# Substitutions in a nanobody against a four helix bundle protein

The target is a four helix bundle protein from Planctomycetota.

Target sequence: MVKSHEELEVWQKAIDLVDSAYGIAVGLPDQERFGLISQLQRAAVSVPANIAEGAGRDSTKEFLRHLSIARGSLAEVSTFFVIIERRGYASPETLNAARALLDQVGRLLSGLQRYLRKKLDKA

Starting nanobody sequence, numbered sequentially along the chain: DVQLVESGGGLVQPGGSLRLSCAASGFTVRSYVTGWFRQAPGKEREFIGAIGAGGGRTYYADSEQGRFTISRDNSKNTLYLQMNSLRPEDTAVYYCAKIPFFIDDYVEPEQVGYWGQGTLVTVSS

Here is the predicted structure of the unmutated complex.
């Protein structure tokens, strides 16, 4: 049934997270252009990019490998939000929607990973 | 807020037909995999079939092929289940579902992220 990564809910929500992260990045001071702005945008984009790459492989093992990379990038985004908040660049309220998306993506990743690990064990 | 609301259930005689509707909100049915399940008394939820994103390719569990048709109306954000030639064993609560992934041509209930409340179909004389 899945012909494209676009049918994966986790990919859809990861794209929403990118949009949210870019919105937060616009509010950061220009001095962070090659620091937090660059790092946040790269990590955020990496999440759906790795989901899509893994889904494009014909191997469950390769799919799981790329989902693991996506989860690592998701953790980086979470870390950057903490840094942004502690630096006083954004309020907890400003970060609220992005953190909700982060949590949703994490749960969807876990469900997909659990399914694929079960499939791999039966193979 | 994802919400799925089934309707159209009721009492029907054997051999009859019934069309169930599932009104979705909080997401666009065109963009996600959605499908139908049923739960007969004393049994586990059973996958009936799914409809994919985009062009809407459909898949049916082997036991349901030929009698049930899944469709959707993207303009109304609504999923449908057309059931024909109904039998007493089709008596069940019917659920629509938003399915986070559909890889192996079947869906276990544990994969489903969002369920409707269900609509009861009773097939009886």

All structures and binding outcomes described here are computed, not measured.

## 1. Mutant G52S

Relative to the starting design, G52S in CDR2 is predicted to strengthen association with the target. Both glycine and serine only graze target E7, and the backbone of binder A53 loses its hydrogen bond to that residue. The contacts do not explain the gain, although serine may make the loop less flexible. This mutant becomes the working design.

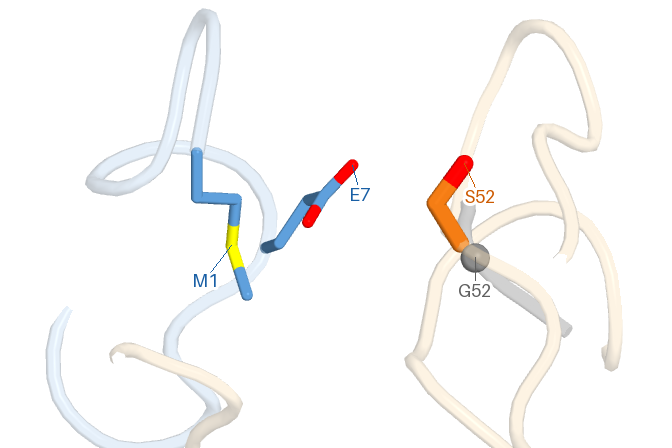
G52S is shown near target M1 and E7, with the old residue gray, the new one orange and target residues blue. Dashes in these pictures mark polar contacts in a single prediction; a bond that most other predictions lack is treated as absent in the text.

## 2. Mutant D104G

The binder is changed by D104G in CDR3, and severe impairment of binding is predicted. The aspartate hydrogen-bonds to target Y115 and lies against target K119, forming a salt bridge. With glycine, the binder cannot be placed reliably on the target, plausibly because the charge pair is gone. D104 stays.

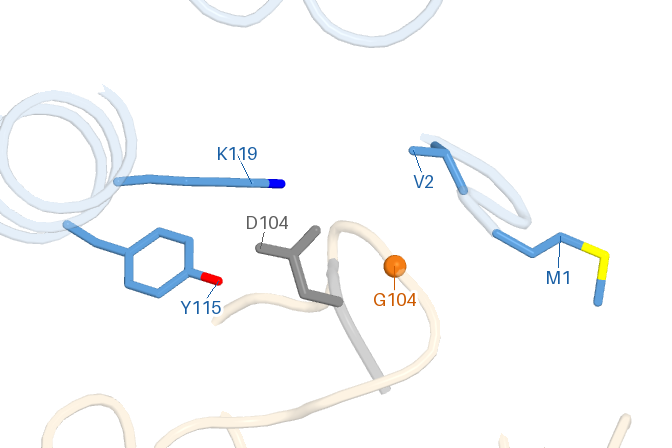
D104G is shown with target M1, V2, Y115 and K119.

## 3. Mutant F102I

Taken on its own, F102I in CDR3 appears to favor binding in the model. Phenylalanine rests on target M1, whereas the smaller isoleucine only brushes target M1, V2 and E7. Binder S52 now packs against and hydrogen-bonds to target E7, and binder R57 settles against target K3. Binder A53 loses its packing on target E7, and binder D104 its hydrogen bond to target Y115. Removing the ring may let CDR2 seat better. The working design now carries G52S/F102I.

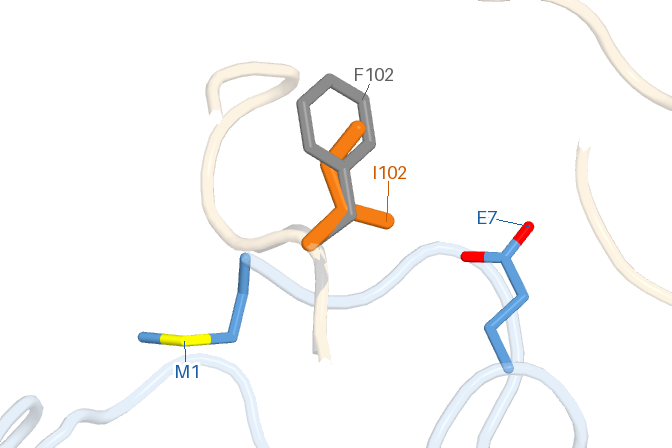
F102I is shown with target M1 and E7.

## 4. Mutant D105W

Predicted binding deteriorates sharply after D105W in CDR3. Aspartate forms a salt bridge with target K3, while the bulky, neutral tryptophan finds no lasting partner. Binder R57 and Y59 also come away from target K3, and R57 loses its salt bridge to target E7. Contacts regained by binder A53 and D104 do not compensate, and the substitution is dropped.

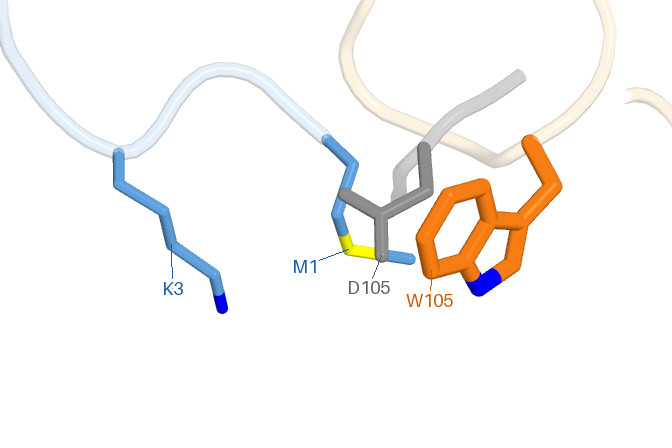
D105W is shown with target M1 and K3.

## 5. Mutant D105T

The binding prediction for D105T is a large loss. Threonine also gives up the salt bridge to target K3, while binder Y59 loses contacts with target K3 and E7, and binder V33 with target E7. Since small and large neutral residues both fare badly, missing charge is a likelier cause than bulk. D105 is retained.

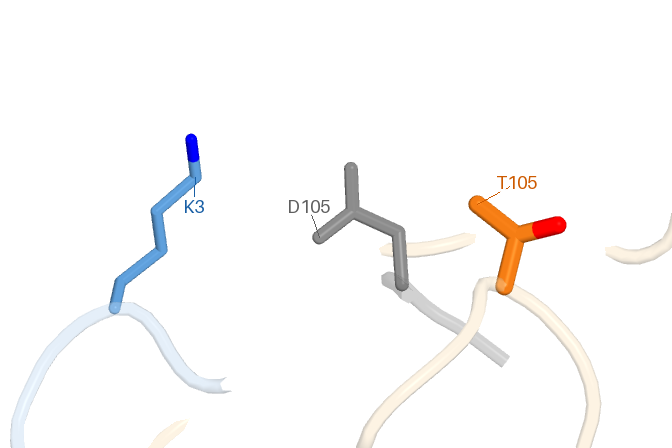
D105T is shown with target K3.

## 6. Mutant Q111A

Relative to the working design, Q111A in CDR3 leaves predicted association essentially unaltered. Glutamine leans on target Y115, a contact the shorter alanine does not keep. Binder Y32 gains a hydrogen bond to target K13 as binder S52 loses one to target E7. The glutamine's packing seems dispensable, but the substitution is not carried forward.

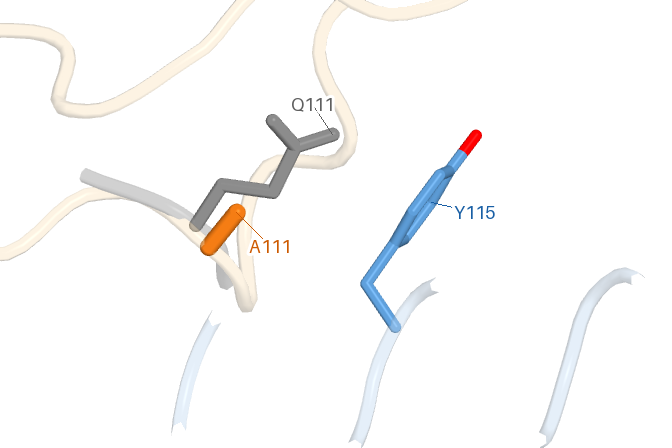
Q111A is shown with target Y115.

## 7. Mutant R57E

Changing CDR2 by R57E greatly impairs predicted binding. Arginine lies along target K3 and forms a salt bridge with target E7. The mutant yields no dependable binding arrangement, probably because reversing the charge turns attraction to that glutamate into repulsion. R57 stays.

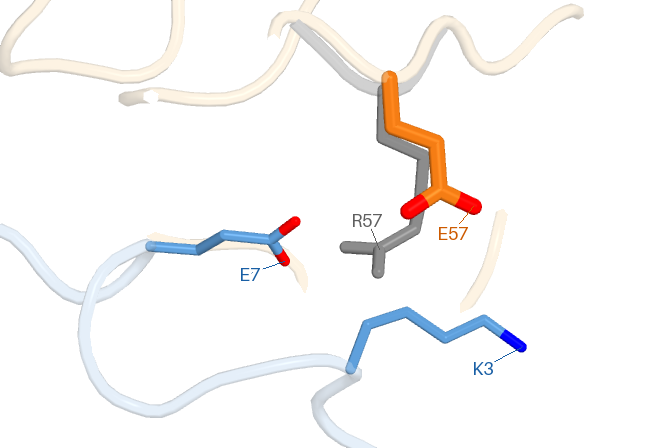
The R57E mutant is laid onto the working design's pose, beside target K3 and E7.

## 8. Mutant Y59L

By itself, Y59L in CDR2 appears to disfavor binding in the model. Tyrosine packs against target K3 and E7 and hydrogen-bonds to the latter. Leucine, lacking both ring and hydroxyl, meets target M1 instead. Binder V33 and S52 also lose their packing on target E7, suggesting that tyrosine helps organize the contacts around it. Y59 is kept.

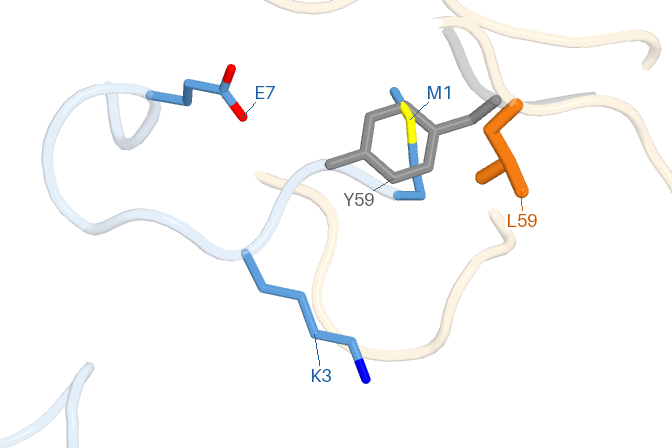
Y59L is shown with target M1, K3 and E7.

## 9. Mutant I103V

Computed binding remains comparable after I103V in CDR3. Valine is one carbon smaller but similarly branched and nonpolar, and it preserves the packing against target M1, Y115 and K119. The extra carbon seems to add little. The working design keeps I103.

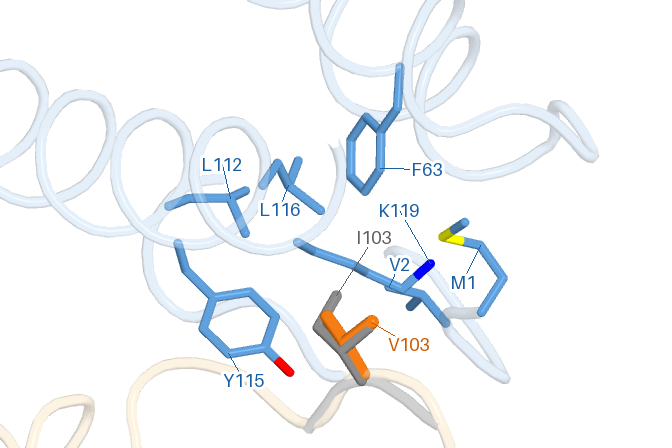
I103V is shown among target residues including M1, Y115 and K119.

## 10. Mutant A53P

The binding prediction for A53P in CDR2 is a gain. Alanine makes only glancing contact with target E6, whereas the proline ring packs against target E7. Binder Y32 also gains a hydrogen bond to target K13, but that bond appears in the neutral mutants Q111A and I103V too. Added packing and a stiffer loop are therefore likelier explanations. The working design becomes G52S/A53P/F102I.

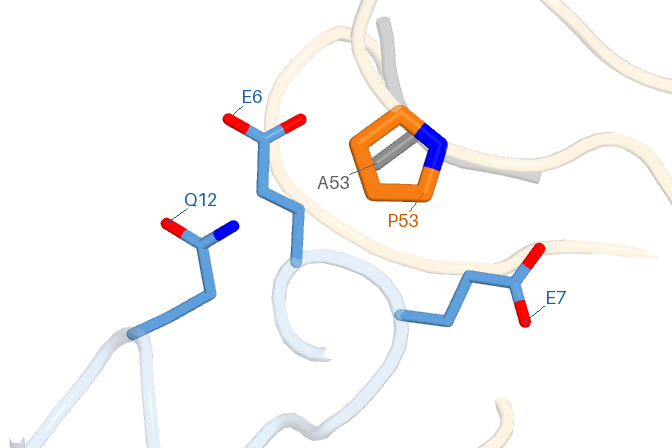
A53P is shown with target E6, E7 and Q12.

## 11. Mutant V33Y

Compared with the working design, V33Y in CDR1 is expected to weaken association. Tyrosine keeps valine's packing on target E7 and adds a hydrogen bond to it. However, binder Y59 loses its own bond to that glutamate and its packing on target K3, and binder S52 no longer packs on target E7. The larger ring may crowd out useful neighbors. V33 stays.

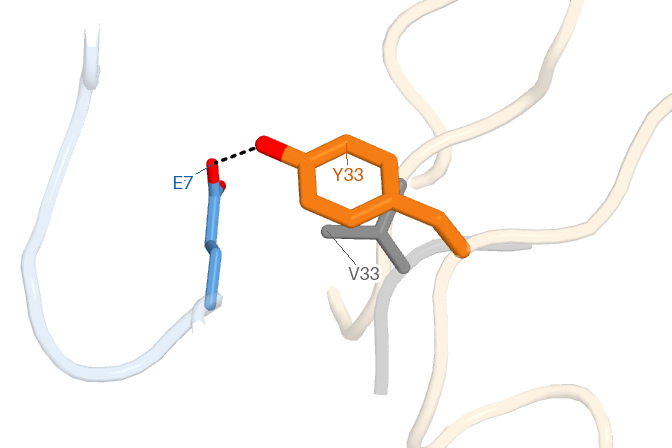
V33Y is shown with target E7.

## 12. Mutant Y106E

The binder is changed by Y106E in CDR3, with no net effect on predicted binding. Tyrosine has no persistent contact with the target, and glutamate merely skims target Y115. The position seems peripheral enough to accept very different chemistry. The working design is unchanged.

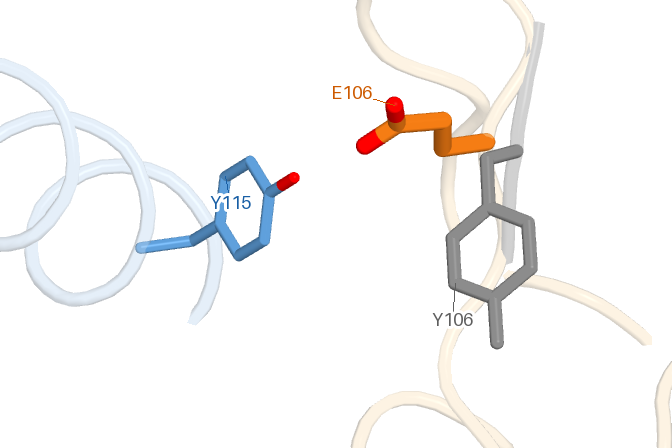
Y106E is shown with target Y115.

## 13. Mutant D104S

Taken alone, D104S in CDR3 appears to disfavor modelled binding strongly. In the working design, aspartate hydrogen-bonds to the backbone of target M1 through both its backbone and its side chain, and pairs with the charge of target K119. Serine manages only faint contact with target Y115 and K119, and binder I103 loses its packing on the latter. Together with D104G, this suggests that the site needs the carboxylate. D104 is retained.

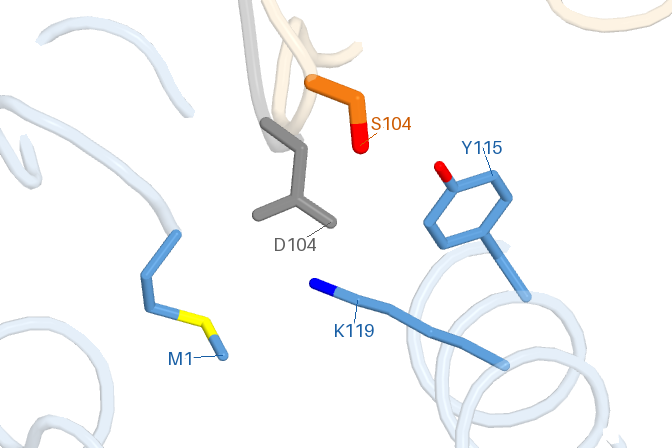
D104S is shown with target M1, Y115 and K119.

## 14. Mutant F101L

Predicted binding deteriorates greatly after F101L in CDR3. Phenylalanine covers a helical patch formed by target G111, L112 and Y115, where the glycine's lack of a side chain may leave room for a flat ring. With leucine, no reliable complex emerges, perhaps because a branched side chain fits that surface poorly. F101 stays.

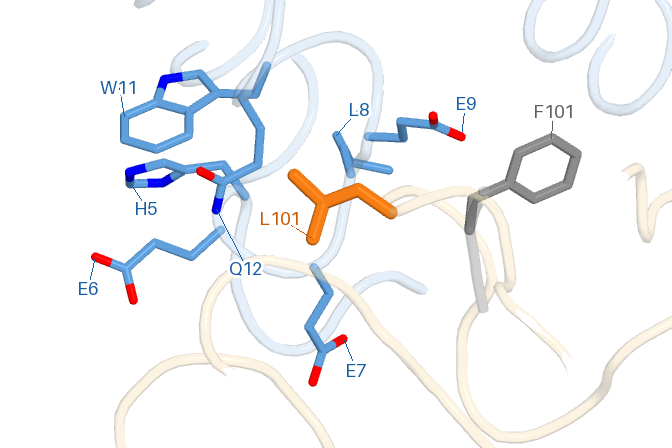
The F101L mutant is laid onto the working design's pose, with target H5 through E9, W11 and Q12.

## 15. Mutant I99L

The binding prediction for I99L in CDR3 is a large loss. Isoleucine makes no sustained contact with the target, and leucine scarcely reaches target E9, so direct contacts do not explain the result. Isoleucine's branching near the backbone may support the loop's shape. I99 is kept.

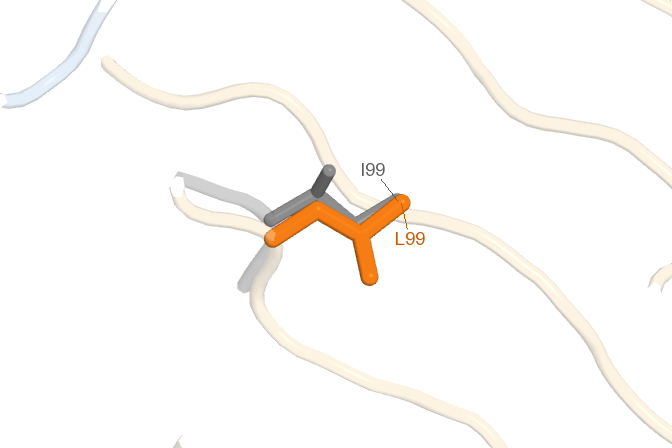
I99L is shown alone, with no target residue close enough to draw.

## 16. Mutant S52P

Relative to the working design, S52P in CDR2 is predicted to weaken association. Both residues pack against target E7. Binder R57, however, loses its packing on target K3 and sits with its positive charge near that lysine's, although binder E108 gains a salt bridge to target K118. A second proline beside binder P53 may distort the loop. S52 stays.

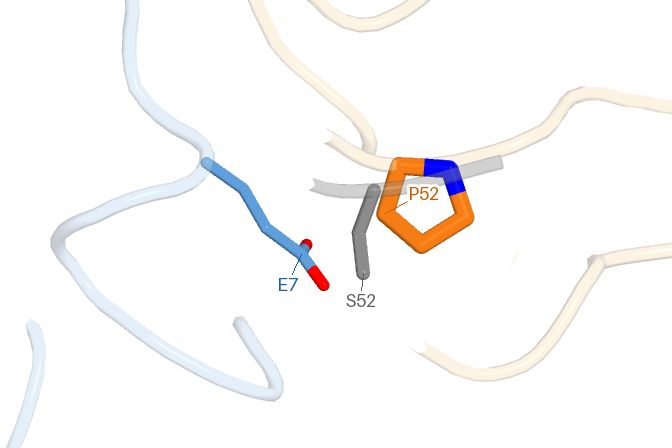
S52P is shown with target E7.

## The final design and what the target favors

The best design overall carries G52S/A53P/F102I and is predicted to bind far better than the starting nanobody.

Final sequence: DVQLVESGGGLVQPGGSLRLSCAASGFTVRSYVTGWFRQAPGKEREFIGAISPGGGRTYYADSEQGRFTISRDNSKNTLYLQMNSLRPEDTAVYYCAKIPFIIDDYVEPEQVGYWGQGTLVTVSS

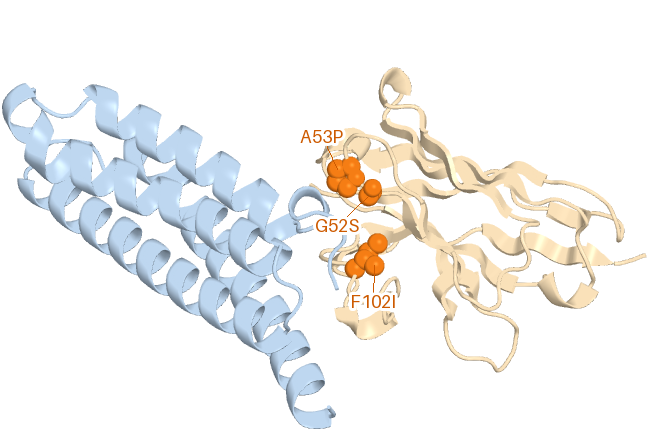
The final complex is shown with the target pale blue, the binder pale orange and the side chains changed by G52S/A53P/F102I as orange spheres.

The predictions favor a binder that matches the target's charges, with D104 facing target K119, D105 facing target K3 and R57 facing target E7. They also favor an aromatic ring at binder position 101, against target G111, L112 and Y115. Around target E7, the preferred binder residues are a compact valine at 33, serine at 52, proline at 53 and a hydrogen-bonding tyrosine at 59. Binder Y32, K98 and P100 engage target E9, but no mutant tests them.

Isoleucine is favored at binder positions 99 and 102 despite little direct contact, while positions 103, 106 and 111 tolerate the substitutions tried. The predictions argue against neutralizing either aspartate, reversing the charge at 57, replacing the residue at 59, 99 or 101 with leucine, or placing a bulky ring at 33 or a proline at 52.